Mutating a minibinder against citrate lyase holo-[acyl-carrier protein] synthase

The surface covered by this 71-residue helical minibinder ran from a helix near the target's amino terminus, across neighboring strands, to loops rich in arginine and a short helix bearing several alanines. The target was citrate lyase holo-[acyl-carrier protein] synthase from Vibrio astriarenae. All structures and effects on binding were a prediction model's estimates, presumably sensible but never measured.

Target sequence: MSKNKHPLDQCHNAWQHTDQQQKWIKQYRLPLLRVTTFVPRIMANSEVAEKIYSIAKLQVHDTLSQSNYKVIESDSFEDKDGKGLLMAISGASSTQLKRAMIKLENNHPLGPLFNFDVLNRDGKMVSRRSSEMEPRKCIICDHAASYCAASHIHSEESLEREVLQLLGRHLVSFSTKETEIA

Starting binder: MELSEAGRKFLKYAKEDLPPEPYEIVRRYVLDNPEVMADVDPDEADYLLYQFFVGGFGDGYRFLRRLQRRR

Co-folded model of the target and the binder:
């Protein structure tokens, strides 16, 4: 009973810093980047979710390399939401890193499914609103994602279909470009 | 108990982002239970709103439904 009294507290605790994040904040005093993905609950731990995570990791590494930001240390993790990657980054301020990650989220075809969290050197989260950016949008429509979720406008099946469509379009494009480059 | 800065930001973003009915339910809940926001960093307020409804598990929608029934 008491554990279920405050779901916001449970949600907040579930997204708190891990021991590894706290250790690296103390050790490095560098921005941290946490790479996870969003998929509908019915797709959690699926091969589709795994593929999207692998693509997100590749895109993050490419973006960091192109920006000449250095990965000082990285460690993968897994929780009930799936797999993730934690990295300590030098060469960028936390604001620069967050902007680069938001740009990737906004411009990549799978970007709506990417979840890139940046912590500053003091371990505080750099959020879209603290960076004066717009909230994340729904993957189906133009509302804020929270709007659609709180209203339950889209069924789980519609969300799953949209994820599969996004992934399908990306895999076709990637395969075409890979053939041309090879 | 007085609502923290994080709680005020959370409700500000909830008003901006949510439809009116879910917002009013969330607003009442937070104002009645200000301690749930006491340890939240104000800069995490928008992330918490997103994670409560979108991330994680969809638990936010189910929670709002429970609050409606109890009233």
């Amino acid at each position: 009973m008491s554990k279920n009294k405050h779901p916001l507290d449970q949600c907040h605790n579930a997204w708190q810093h891990t021991d590894q994040q706290q250790k690296w904040i103390k050790q490095y005093r560098l921005p941290l980047l946490r790479v996870t993905t969003f998929v509908p609950r019915i797709m959690a731990n699926s091969e589709v979710a795994e593929k999207i995570y692998s693509i997100a990791k590749l895109q993050v590494h490419d973006t960091l390399s192109q920006s000449n930001y250095k990965v000082i240390e990285s460690d993968s993790f897994e929780d009930k939401d799936g797999k993730g990657l934690l990295m300590a980054i030098s060469g960028a301020s936390s604001t620069q890193l967050k902007r680069a990650m938001i740009k990737l989220e906004n411009n990549h075809p799978l970007g709506p499914l990417f979840n890139f969290d940046v912590l500053n050197r003091d371990g505080k989260m750099v959020s879209r609103r603290s960076s004066e950016m717009e909230p994340r949008k729904c993957i189906i429509c133009d509302h804020a994602a929270s709007y659609c979720a709180a209203s339950h406008i889209h069924s789980e099946e519609s969300l799953e279909r949209e994820v599969l469509q996004l992934l399908g379009r990306h895999l076709v494009s990637f395969s075409t470009k890979e053939t041309e480059i090879a | 108990m007085e609502l923290s800065e994080a709680g005020r930001k959370f409700l500000k973003y909830a008003k901006e982002d949510l439809p009116p009915e879910p917002y009013e339910i969330v607003r009442r809940y937070v104002l009645d239970n200000p301690e749930v926001m006491a340890d939240v960093d104000p800069d995490e307020a928008d992330y918490l709103l997103y994670q409560f409804f979108v991330g994680g598990f969809g638990d936010g929608y189910r929670f709002l439904r429970r609050l409606q029934r109890r009233r």

Each variant was built on the running best, initially the starting binder, and compared with it. Mutated residues always belonged to the binder.

The first variant was V54S+F57Q. Val54, in binder helix 4, had rested against target Ala145 and Ser146, and loop residue Phe57 against target Lys80 and Asp81. The calculation strongly disfavored the pair. No reliable placement emerged, so contacts could not show which mutation mattered.

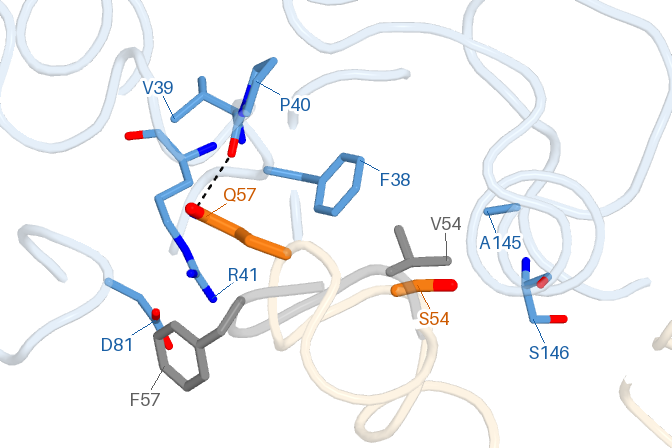
V54S and F57Q, with old side chains gray, new ones orange, and target residues including Arg41, Asp81, Ala145 and Ser146 blue. The close-ups each come from a single predicted structure, whose polar contacts are dashed; the description keeps to bonds found in a majority of the models.

Y29F+D41E altered Tyr29, which hydrogen-bonded to target His6 and touched Leu8, and Asp41, which formed a salt bridge with target Lys124. This was expected to hurt. Phe29 met target Pro7, while Glu41 touched Lys124 without the bridge. Losing either polar interaction may have been responsible.

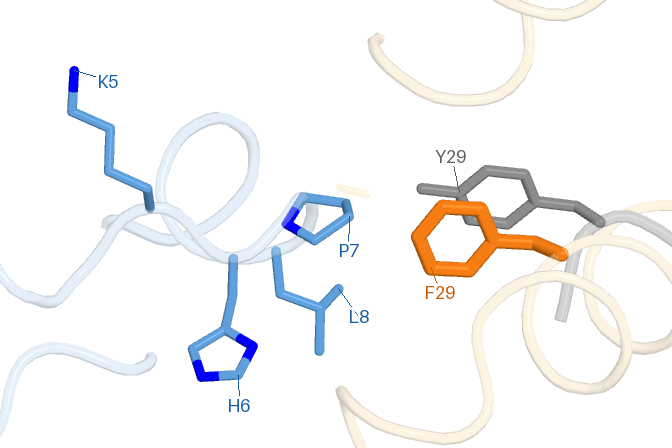
Y29F beside target His6, Pro7 and Leu8.

In helix 5, R62K+R66Y replaced Arg62, near the like-charged target Arg41, and Arg66, which had no regular partner. The calculation was indifferent, and the running best stood. Neither new residue engaged the target consistently, suggesting that these positions contributed little.

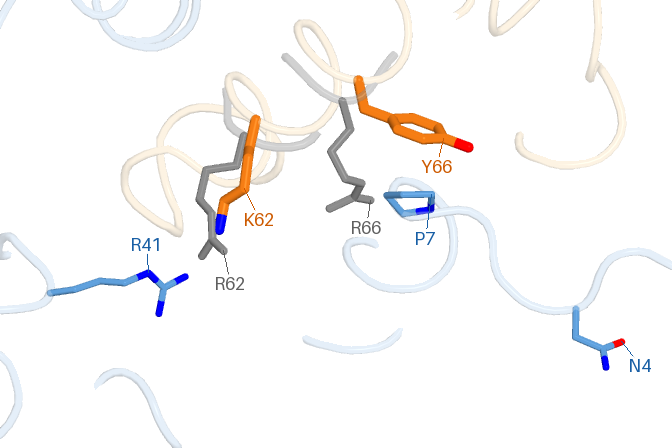
R62K and R66Y with target Asn4, Pro7 and Arg41.

Next came D17I+F53I. Asp17 had paired with target Arg129 and touched Pro135 and Ala144, while Phe53 lay on target Ser146 and Ala150. The variant was heavily disfavored and could not be positioned with confidence. Isoleucine offers neither a negative charge nor a broad ring, and either loss could have mattered.

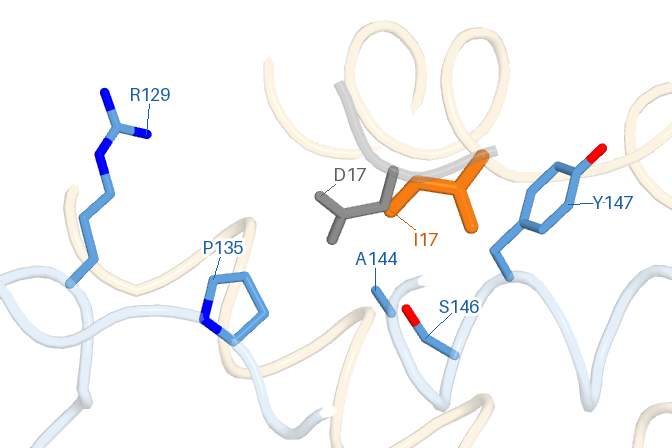
D17I near target Arg129, Pro135 and Ala144.

L48F+F57L changed Leu48, nestled among target Leu8, Cys11 and His12, and Phe57, beside target Lys80 and Asp81. The calculation disfavored it. Phe48 retained only Leu8, while Leu57 made a backbone hydrogen bond with target Arg41. The ring at 48 perhaps fitted the target helix less snugly.

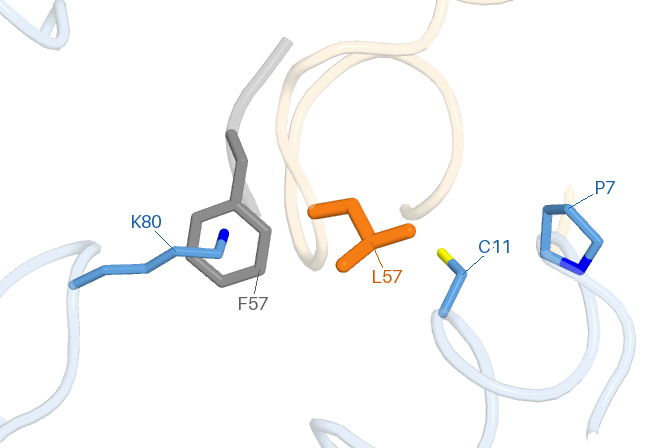
F57L with target Pro7, Cys11 and Lys80, the old binder superimposed on the new pose.

E16L+V54N replaced Glu16, salt-bridged to target Arg129, and Val54, on target Ala145 and Ser146. Little change was expected, and neither mutation was kept. Leu16 lost touch with the target, but Asn54 stayed on Ala145 and hydrogen-bonded to Ser146. Either the bridge was dispensable or the new bond may have offset it.

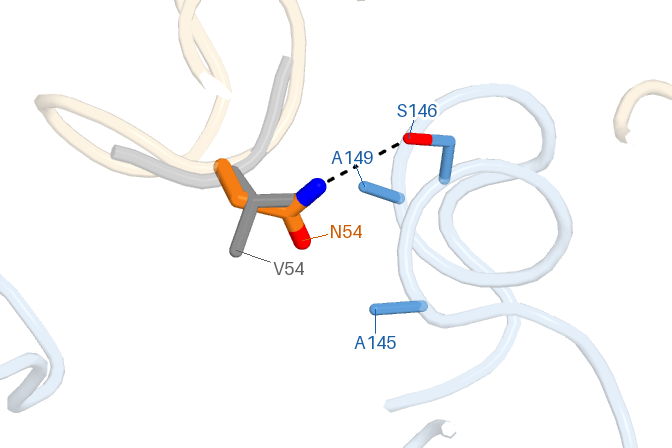
V54N beside target Ala145, Ser146 and Ala149.

G56E+F57Q fell in the loop after helix 4, where Gly56 grazed target Asp81 and Phe57 leaned on Lys80 and Asp81. Favored by the calculation, it became the running best. Glu56 brushed target Cys11, Ala14 and Arg41, and Gln57 settled against Arg41. Binder Tyr50 gained a hydrogen bond to target Arg136, although binder Asp59 lost its bridge to Arg41. Polar side chains may have suited this charged neighborhood. Since the first variant also contained F57Q, the accompanying mutation evidently mattered.

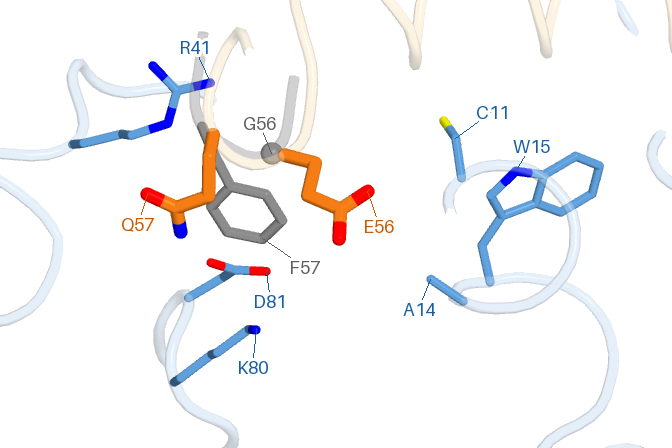
G56E and F57Q among target Cys11, Ala14, Arg41, Lys80 and Asp81.

In V40T+E44D, Val40 had touched target His12, and Glu44 had reached target Trp15, Lys124 and Met125, hydrogen-bonding to the methionine's backbone. The pair was expected to hurt badly. Both replacements made only glancing contact, and binder Tyr47 lost its bond to target Asp117. Aspartate was possibly too short, though threonine's polarity could also have contributed.

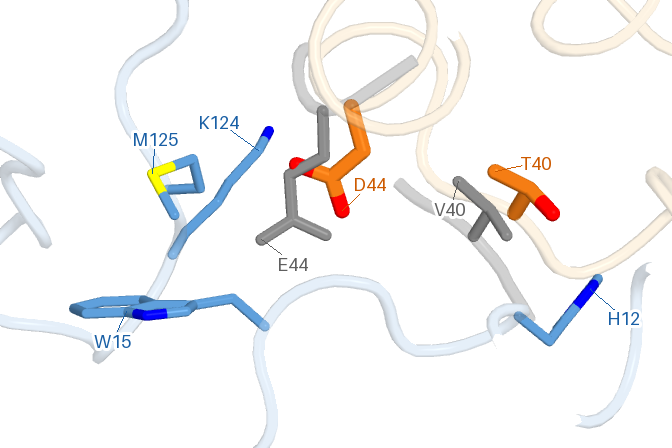
V40T and E44D with target His12, Trp15, Lys124 and Met125.

F53K+F63S exchanged two rings, Phe53 on target Ser146 and Ala150 and Phe63 on target Pro7. The calculation sharply disfavored the result. It found no dependable arrangement, plausibly because polar residues replaced hydrophobic packing at two separate patches.

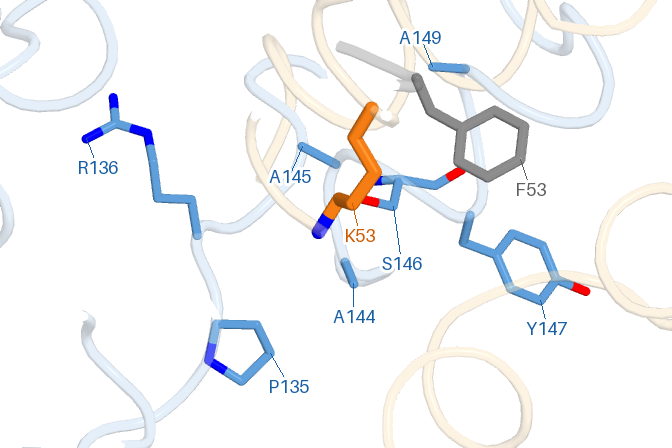
F53K near target Ala145, Ser146 and Ala149, the variant superimposed on the earlier pose.

D17S+D46Q involved two neighbors of target Arg129. Asp17 paired with its charge, while Asp46 bonded to its backbone and touched target Ser127. This variant was strongly disfavored, and its placement was uncertain. Removing two carboxylates probably weakened the electrostatic match to the basic loop.

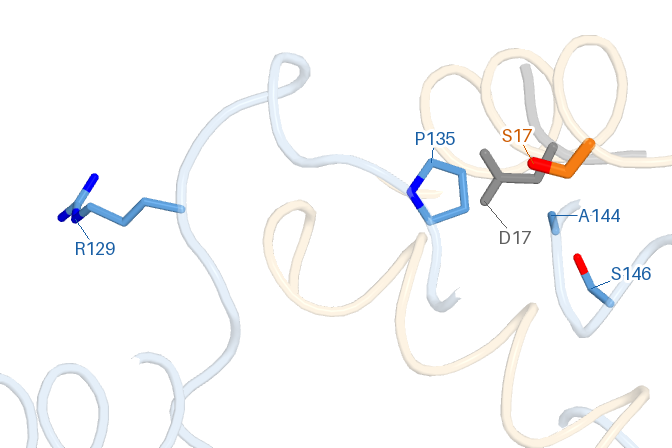
D17S beside target Arg129, Pro135 and Ala144.

V36F+L48V changed Val36, against target His6, and Leu48, against target Leu8, Cys11 and His12. It was expected to hurt greatly. Phe36 moved onto Leu8, Val48 held no lasting contact, and binder Phe10 lost Leu8. Valine may have been too short to reach the helix, and the added ring may have displaced its neighbors.

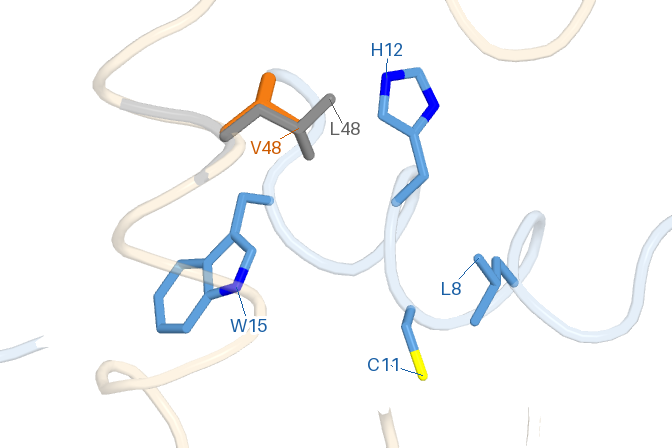
L48V with target Leu8, Cys11, His12 and Trp15.

V36F+D41S again replaced the valine on target His6, now together with Asp41, the partner of target Lys124. The calculation disfavored this combination. Ser41 formed no persistent contact, and Phe36 again lay on target Leu8, which binder Phe10 and Leu48 both left. The recurring shift suggested crowding, although the missing salt bridge remained another explanation.

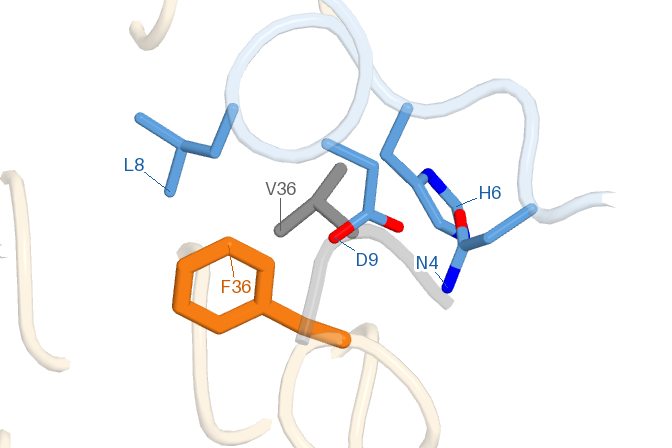
V36F near target His6, Leu8 and Asp9.

In V36L+Y61L, the old residues were Val36, on target His6, and Tyr61, on target Ser151 and His152. The variant was strongly disfavored. Leu36 kept His6, though binder Asn33 lost it, and Leu61 shifted to target Ala150. Tyrosine's packing against histidine may have been valuable, but these modest changes did not fully explain so large an effect.

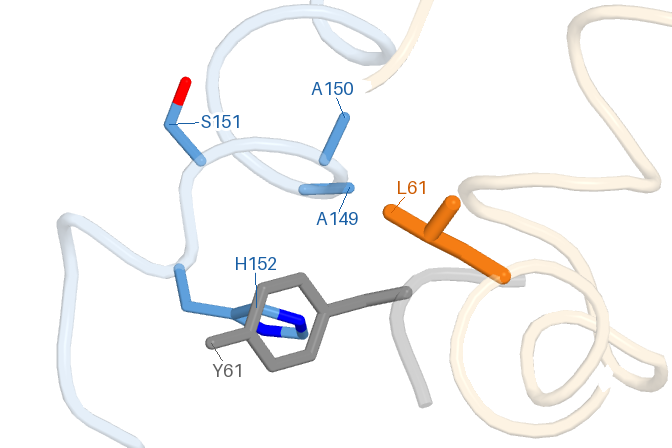
Y61L beside target Ala150, Ser151 and His152.

V40N+Q57Y altered two loop residues, Val40 on target His12 and Gln57 on target Arg41. Together they were expected to hurt considerably. Asn40 disengaged, and binder Glu44 lost its bond to target Met125. Tyr57 reached a different patch, touching target Ala149, His152 and Leu159 and bonding to the backbone of His154. These gains may have reflected a shifted, poorer overall fit.

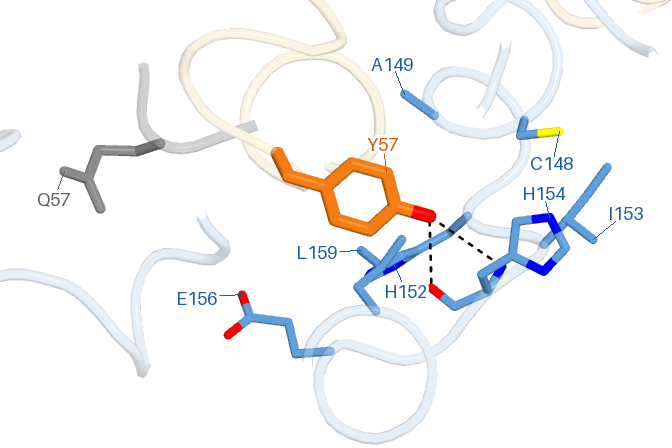
Q57Y with target Ala149, His152, His154 and Leu159, the old binder superimposed on the new pose.

Y47W+E56Y replaced Tyr47, which lay against target Trp15 and Met125 and hydrogen-bonded to Asp117, and Glu56, which skimmed target Cys11, Ala14 and Arg41. The pair was expected to help and became the running best. Trp47 preserved the Asp117 bond and the packing on Trp15 and Met125 while adding target His12, and Tyr56 rested on Cys11. An indole offers more surface while still donating a hydrogen bond, which probably suited this site, but neither mutation was tested alone.

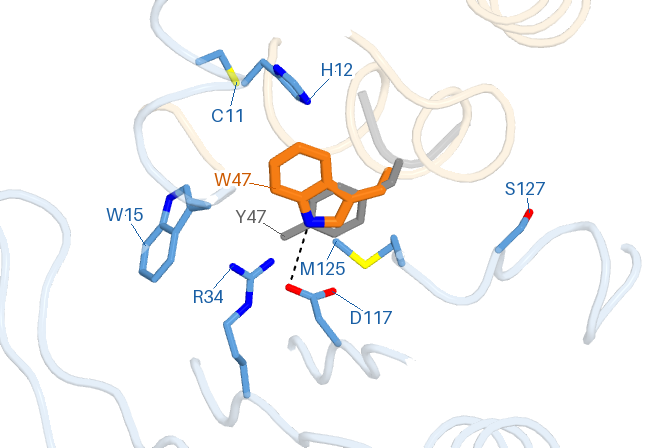
Y47W among target His12, Trp15, Asp117 and Met125.

V36N+Y50I changed Val36, on target His6, and Tyr50, on target Arg136 and Ala145. The calculation disfavored it by a wide margin. Asn36 scarcely reached target His6 and Asp9, while Ile50 kept Arg136 but traded Ala145 for target Phe38. Reduced nonpolar packing at 36, or the loss of a flat ring beside arginine, could have been the cause.

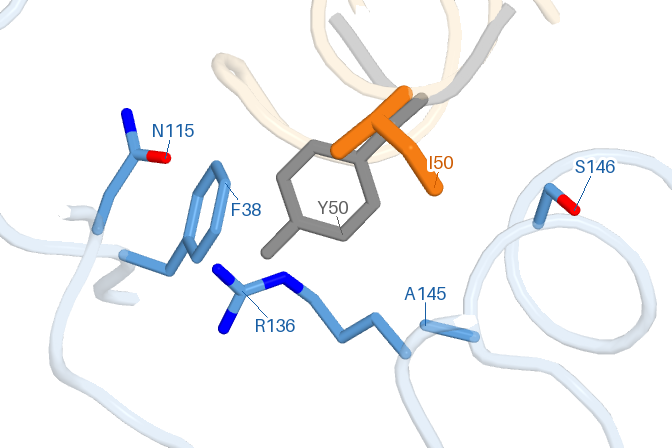
Y50I near target Phe38, Arg136 and Ala145.

Y13K+F52V replaced Tyr13, against target Arg129, and Phe52, against target Pro7, Leu8 and Cys11. It was expected to hurt severely. No trustworthy complex emerged. Lysine may have repelled the arginine, and valine may have left a hydrophobic patch underfilled.

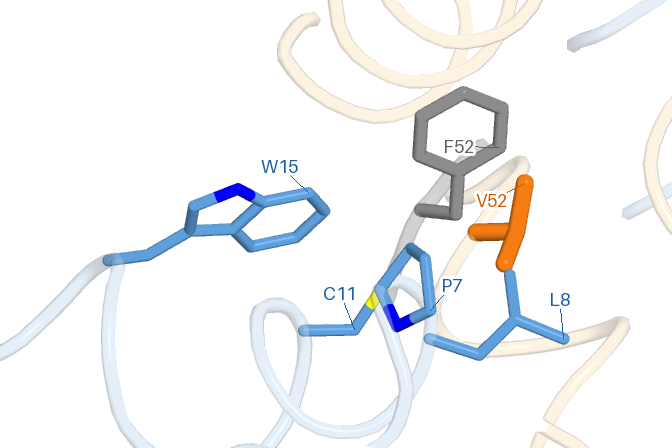
F52V with target Pro7, Leu8, Cys11 and Trp15.

The best design overall came from G56E+F57Q followed by Y47W+E56Y. It thus carried Y47W+G56Y+F57Q, was strongly favored over the starting binder, and had a confidently predicted interface. In this design Gln57 made hydrogen bonds with target Arg41, Lys80 and Asp81, and binder Asp59 again bridged to Arg41.

Final binder: MELSEAGRKFLKYAKEDLPPEPYEIVRRYVLDNPEVMADVDPDEADWLLYQFFVGYQGDGYRFLRRLQRRR

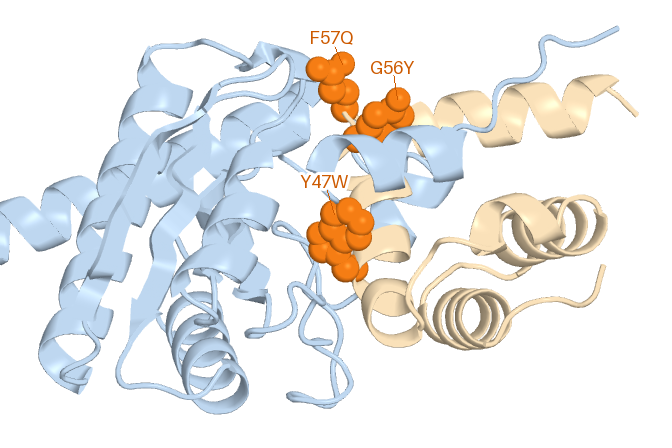
The final complex, with the target pale blue, the binder pale orange and side chains differing from the start as orange spheres.

The predictions favored an interface carried by binder helix 4, although the paired mutations left each position's share uncertain. Leu48 and Phe52 supplied hydrophobic packing around target Leu8 and Cys11, and position 47 suited a large aromatic donor toward target Asp117. The rings of Tyr50 and Phe53 covered target Arg136 and the alanine-rich helix. Around this core, the calculation preferred acidic binder residues at 17 and 46 near target Arg129, and Asp41 and Glu44 near target Lys124 and Met125. It also favored compact valines at binder positions 36 and 40, tyrosines at 56 and 61, and glutamine at 57.

Binder positions 16, 62 and 66 appeared more tolerant, and 54 accepted asparagine in one pairing. The changes to avoid, as predicted, were resizing Leu48, enlarging Val36, making Val36 or Val40 polar, shortening Glu44, neutralizing Asp17 and Asp46, and giving up the rings at 13, 50, 52, 53, 61 or 63.